# Minibinder variants against an Xcc1710-like domain-containing protein

The starting design was a 63-residue minibinder whose three helices lay against an Xcc1710-like domain-containing protein from Gammaproteobacteria. All structures and binding effects described here were computed, not measured.

Target sequence: MQLTENRPEEQYYIHSLGPDAIQVVEDRYSRSLILSPFEGVRDWPVASVDALETHHLEPILEWSPDVVLLATGRTQRFPAREIQVEMLRNNVGLEVMTLGAAARTFNVLASEERRVVAALIWEPQRGGR

Starting binder sequence: MSEEERRRLERDKRILRRFLEEKLADGNVSERERRWLELALEGLDEPDSSWVVFLARNLPFFR

Predicted complex (target, then binder):
Amino acid sequence: MQLTENRPEEQYYIHSLGPDAIQVVEDRYSRSLILSPFEGVRDWPVASVDALETHHLEPILEWSPDVVLLATGRTQRFPAREIQVEMLRNNVGLEVMTLGAAARTFNVLASEERRVVAALIWEPQRGGR
Amino acid sequence: MSEEERRRLERDKRILRRFLEEKLADGNVSERERRWLELALEGLDEPDSSWVVFLARNLPFFR
């Protein structure tokens, strides 16, 4: 049935967050991503907060968010000042939080049809070892 | 945490809990939406409460 696939109330949401992956709807990801309830999921080539630069914000800003949830693993880590300034220049709220907090916040805001983007930085703990 | 901050947090938790419970009671809630709403309710007791404060500040307009 086409209706389910096109329901305006069905949105992208974070189904679960575990040590191995982020599950968005039915798909699992072990990499950084940006996520919008209406625009979907896009790979985001940011491996750590330290690597985040202003040009990485371009795909986020293309989605015209009111607020961005920047999430960095298990502890809150703030991005460089230039990132914060750029968000302010574009009148976008920036909230920095853990991945778990971001997942819960994103789902609630999306359920209220708010223009939120979750920018999730996935830092694998084991690396190539 | 000061006594005032603790009281404000408890108020914020009540606001968010009521909001989440009202959404769960909505007849249009899908099973997928129900699952993450229940996980959000469980998250209210997590040590990191910054998400609760943020959401409660942005949700009062529903009442």
């Amino acid at each position: 049935m086409q209706l389910t696939e096109n329901r305006p109330e069905e949105q992208y949401y974070i189904h679960s967050l575990g040590p191995d992956a982020i599950q968005v709807v039915e798909d699992r990801y072990s990499r950084s991503l940006i996520l919008s309830p209406f625009e979907g999921v896009r790979d985001w080539p940011v491996a750590s907060v330290d690597a985040l630069e202003t040009h990485h914000l371009e795909p986020i800003l293309e989605w015209s968010p009111d607020v961005v949830l920047l999430a960095t693993g298990r502890t809150q880590r703030f991005p460089a000042r230039e990132i914060q300034v750029e968000m302010l220049r574009n009148n976008v709220g920036l909230e920095v939080m853990t991945l778990g907090a971001a997942a819960r916040t994103f789902n609630v805001l999306a359920s209220e049809e708010r223009r939120v983007v979750a920018a999730l930085i996935w830092e694998p703990q084991r690396g190539g070892r | 945490m000061s006594e005032e901050e603790r009281r404000r947090l408890e108020r914020d938790k009540r606001i968010l809990r009521r909001f989440l419970e009202e959404k769960l009671a909505d007849g249009n809630v899908s099973e997928r939406e129900r699952r993450w709403l229940e996980l959000a309710l469980e998250g209210l007791d997590e040590p990191d409460s910054s998400w609760v404060v943020f959401l409660a500040r942005n949700l009062p307009f529903f009442r």

In binder helix 1, F19 rested on target E112, with which K23 formed a salt bridge. In helix 2, R32 paired with target E10 and lay against target Y13, R35 met target H15, and W36 covered target N107, V108 and S111. In helix 3, W51 contacted target A101 and R104, while F54 and L55 shared target T105 and L109.

## L55Y

Mutating L to Y at position 55 made the predicted interaction suffer greatly. The helix 3 leucine had nestled against target T105, V108 and L109, whereas the variant could not be placed reliably. This largely nonpolar patch probably lacked room for a phenol ring.

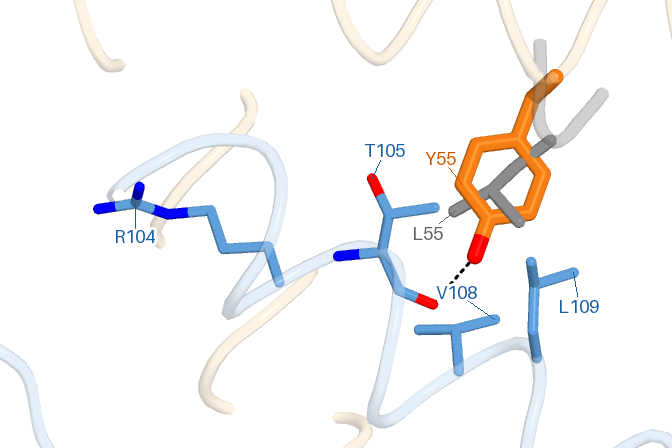
L55Y near target R104, T105, V108 and L109, with the old side chain gray, the new one orange and target residues blue. The close-ups each come from a single predicted structure, whose polar contacts are dashed; the discussion ignores those that don't recur across predictions.

## F61Y

Bearing F to Y at position 61, the binder was predicted to bind with about unchanged strength. Neither ring made lasting target contact from this loop, so the added hydroxyl apparently had no partner. The starting design remained the baseline.

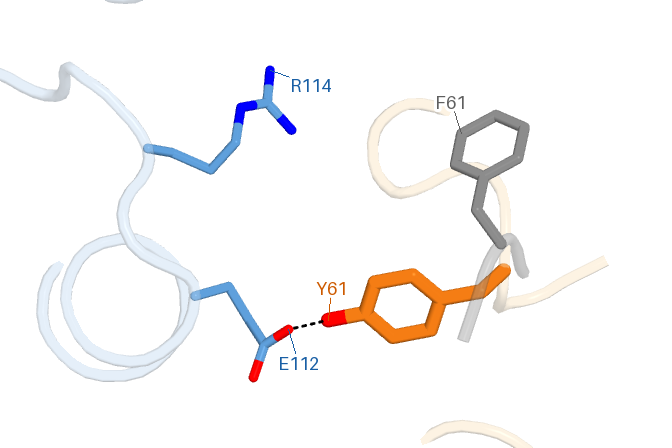
F61Y with target E112 and R114.

## F54N

With F to N at position 54, the binder was expected to bind far less readily. The helix 3 phenylalanine had covered target E95, T105 and L109, and without it no dependable binding geometry emerged. A small polar amide presumably could not replace the ring's broad packing surface.

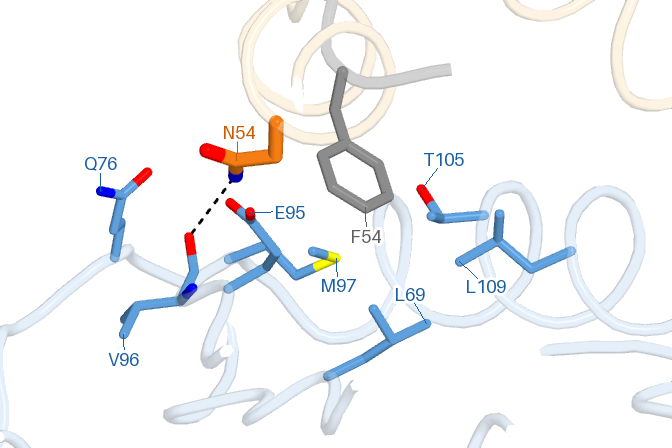
F54N with target L69, E95, M97, T105 and L109.

## K23N

The mutation K to N at position 23 appeared highly detrimental to modelled binding. Lysine had reached from helix 1 to the carboxylate of target E112, and the variant had no well-defined placement. Shorter and uncharged, asparagine probably gave up an attraction that mattered in this design.

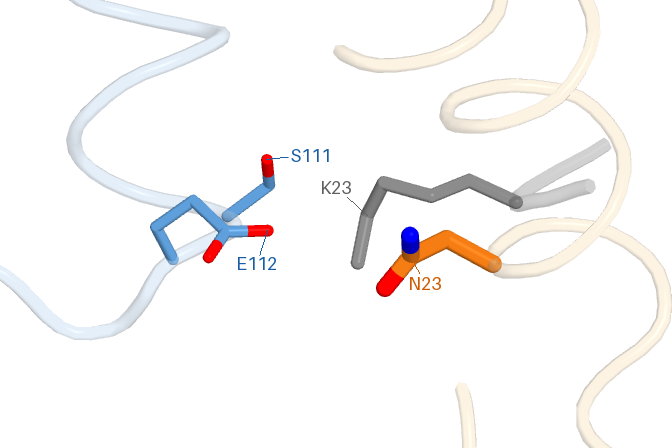
K23N with target S111 and E112.

## N58Q

The variant with N to Q at position 58 was predicted to bind far more strongly. Both amides only grazed target R114 from helix 3, so the contacts did not explain the benefit of glutamine's extra methylene group. This variant became the baseline.

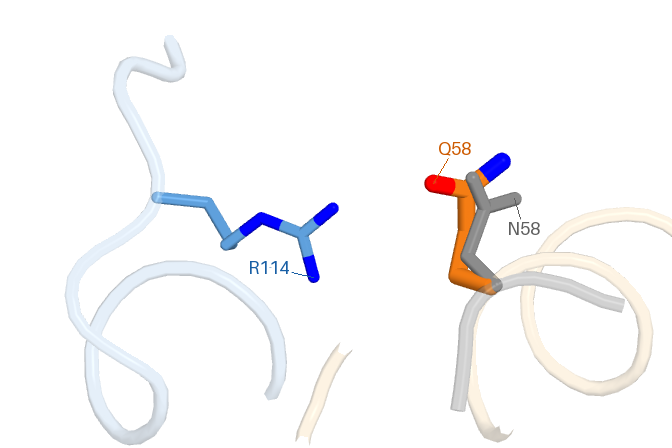
N58Q beside target R114.

## F19Y

After mutation of F to Y at position 19, the computed interaction benefited. The helix 1 ring still rested on target E112 and now hydrogen-bonded to target S111 and E112, suggesting that a hydroxyl suited this polar end of the target helix.

The binder also shifted. F54 reached target L69, R57 paired with target E95, and Q58 made a backbone hydrogen bond with target R114. Among the losses was the salt bridge from K23 to target E112, which thus seemed dispensable in this arrangement. The mutation was carried forward.

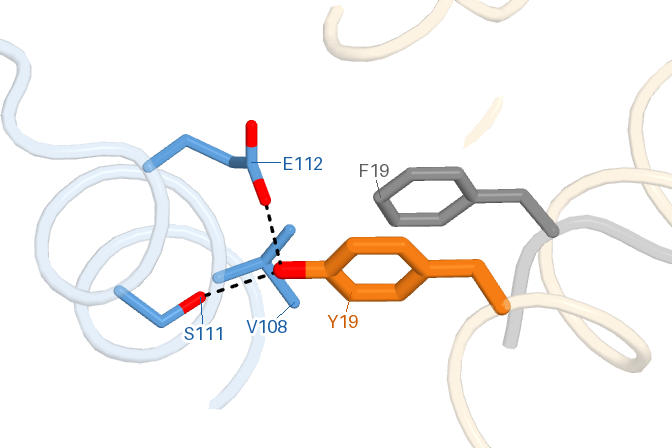
F19Y with target V108, S111 and E112.

## L59Y and P60W

Bearing L to Y at position 59 and P to W at position 60, the binder was predicted to bind far less strongly. Loop residue L59 had contacted target L109, E112 and R114, of which tyrosine kept only E112. P60 had brushed target R114, while tryptophan found no steady partner. The binder moved and lost hydrogen bonds to target S111 and R114. Added bulk or the loss of proline's rigidity may have disturbed the loop, and neither mutation was kept.

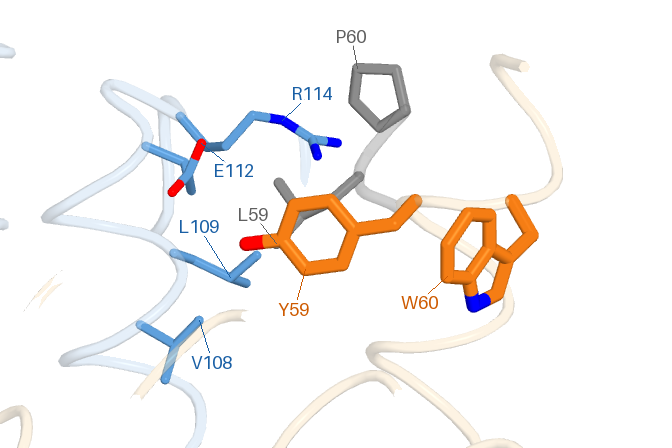
L59Y and P60W with target V108, L109, E112 and R114.

## K23R and L55Q

With K to R at position 23 and L to Q at position 55, the binder was expected to bind much less readily. No reliable complex emerged. In the baseline, K23 only skimmed target S111 and E112, whereas L55 sat on target T105, V108 and L109. A polar amide on that patch was the likelier cause, although the mutations were not tested separately.

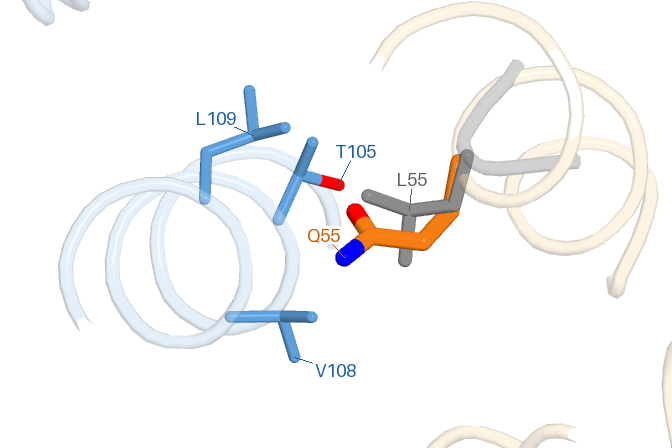
L55Q with target T105, V108 and L109, the variant superimposed on the earlier design's pose.

## Q58T

The mutation Q to T at position 58 appeared inconsequential for predicted binding. Threonine lost glutamine's packing against target L109 but kept the backbone hydrogen bond with target R114, and binder F54 gained contact with target M97. These changes may have offset each other. The baseline retained glutamine.

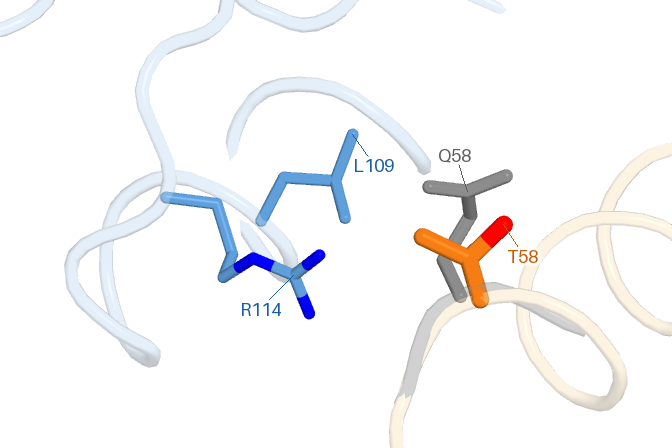
Q58T with target L109 and R114.

## E33D

The variant with E to D at position 33 was predicted to bind about as strongly as the baseline. Glutamate had scarcely reached target R7 from helix 2, and the shorter aspartate made no persistent contact, consistent with a peripheral position. The mutation was not kept.

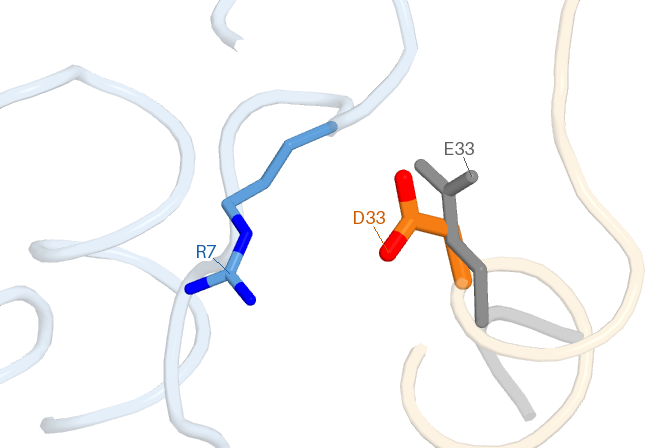
E33D beside target R7.

## R32V and F54R

With R to V at position 32 and F to R at position 54, the computed interaction suffered severely. The variant had no trustworthy placement. Valine could not reproduce the salt bridge to target E10, while arginine put a charge where F54 had met target V67, L69, E95 and T105. The result echoed F54N, but either mutation could have contributed.

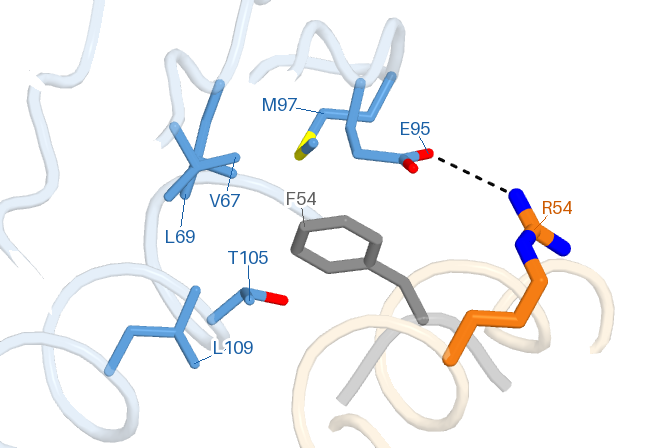
F54R with target V67, L69, E95, M97, T105 and L109.

## R32Q and L59R

Bearing R to Q at position 32 and L to R at position 59, the binder was predicted to bind far less strongly. Glutamine stayed against target Y13 but lacked the salt bridge to target E10. R59 held none of leucine's contacts, possibly because target R114 repelled it, and hydrogen bonds to target S111 and R114 disappeared elsewhere. The two effects could not be separated, and the baseline stood.

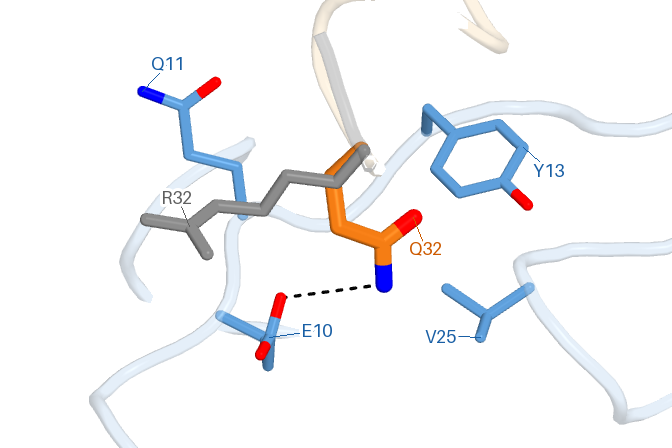
R32Q with target E10, Q11, Y13 and V25, the old binder superimposed on the new pose.

## L39F and A40N

With L to F at position 39 and A to N at position 40, the binder was expected to bind more readily. Both helix 2 residues had made only glancing contact. F39 now lay against target I14, H15, S16, L17, A103 and R104, with a backbone hydrogen bond to the last. N40 hydrogen-bonded to target N107 and the backbone of target R104. The ring plausibly filled space between a target strand and helix while the amide satisfied neighboring polar groups, although neither was introduced alone.

The binder shifted, extending the contacts of R32 to target Q11, H15 and V25. Meanwhile, F54 left target V67 and L69, and R57 lost its pairing with target E95. Both mutations entered the baseline.

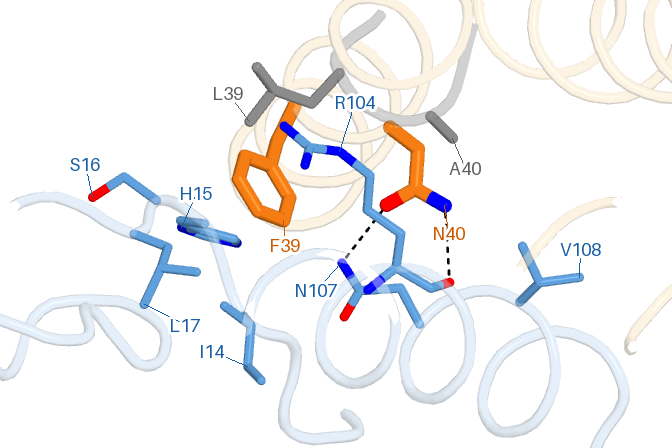
L39F and A40N with target I14 to L17, R104, N107 and V108.

## F39S

The mutation F to S at position 39 appeared detrimental to modelled binding. Serine hydrogen-bonded to target R104 but provided none of the ring's packing. The binder moved, and R32 lost its salt bridge to target E10. With N40 still present, this suggested that the ring itself mattered and that an extra hydrogen bond could not replace it.

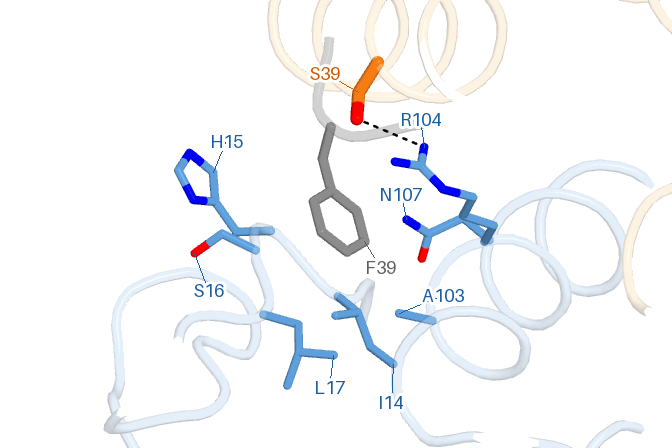
F39S with target I14 to L17, A103, R104 and N107.

## F39I and W51N

The variant with F to I at position 39 and W to N at position 51 was predicted to bind far less strongly. Although hydrophobic, isoleucine merely brushed target R104. In helix 3, N51 kept contact with target A101 and hydrogen-bonded to target T105, but lost tryptophan's packing against target R104. Removing both rings from around that arginine probably cost too much contact surface, though their shares were unresolved.

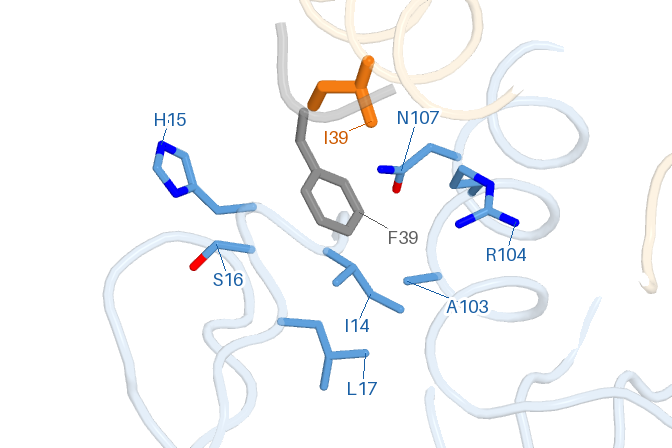
F39I with target I14 to L17, A103, R104 and N107.

## F39D

After mutation of F to D at position 39, the predicted interaction suffered greatly. Aspartate formed a salt bridge with target R104 but gave up the ring's packing, and the shifted binder lost bonds to target E10 and S111. The cost of stripping water from a carboxylate may explain why it fared worse than serine.

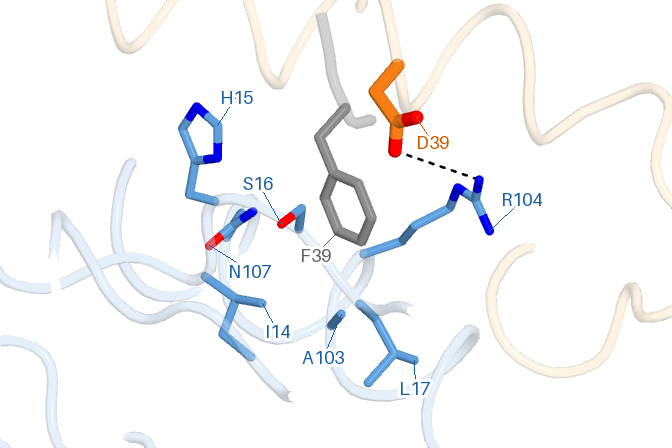
F39D with target I14 to L17, A103, R104 and N107.

## R35K and L55P

Bearing R to K at position 35 and L to P at position 55, the binder was predicted to bind far less strongly. It could not be positioned with confidence. Lysine preserved the charge of R35, which had leaned on target H15. Proline was the likelier cause, since it could distort helix 3 as well as remove leucine's fit against target T105, V108 and L109, but it was not tested alone.

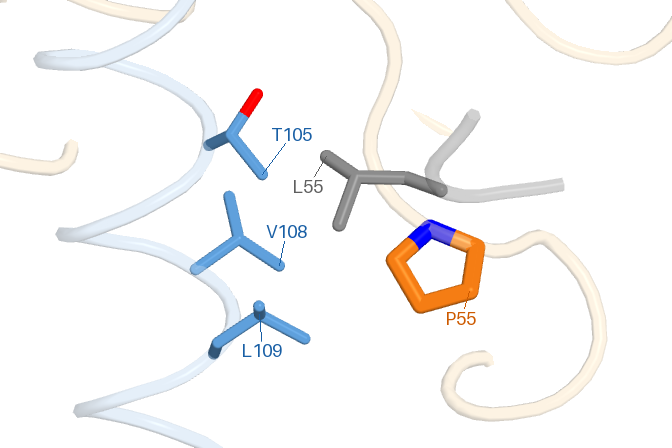
L55P with target T105, V108 and L109, the variant superimposed on the earlier design's pose.

## Final design: F19Y, L39F, A40N and N58Q

The best design overall carried these four mutations. Its interface was modelled with confidence, and its predicted binding was far better than that of the starting design.

Final binder sequence: MSEEERRRLERDKRILRRYLEEKLADGNVSERERRWLEFNLEGLDEPDSSWVVFLARQLPFFR

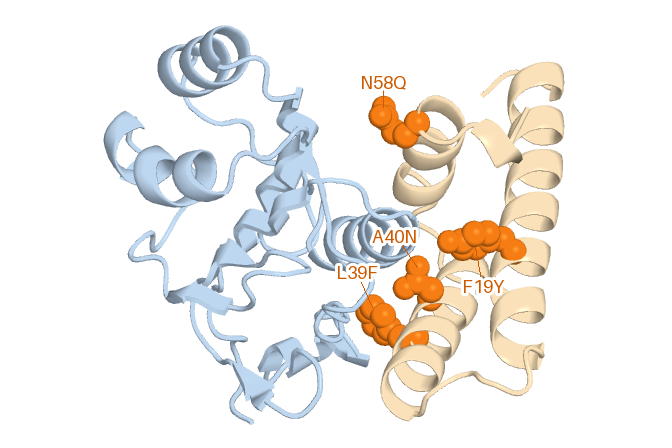
The final complex, with the target pale blue, the binder pale orange and side chains differing from the start as orange spheres.

The predictions favored a binder with a nonpolar center: W36 against target N107 and V108, F39 between target I14 to L17 and R104, W51 against target A101 and R104, and F54 against target E95 and T105. They also favored leucine at position 55, over target T105, V108 and L109, as every variant replacing it fared far worse.

Around that center, the preferred design placed a tyrosine at position 19 by target S111 and E112, an arginine at 32 by target E10, and an amide at 40 by target R104 and N107. Position 58 favored glutamine over asparagine and later accepted threonine, while positions 33 and 61 tolerated conservative mutations. The predictions argued against trading the rings at 39 or 54 for small polar or charged residues, even for a new salt bridge, and against asparagine at 23 in the starting design. Less certainly, because the mutations came in pairs, they disfavored added bulk or positive charge in the loop at positions 59 and 60.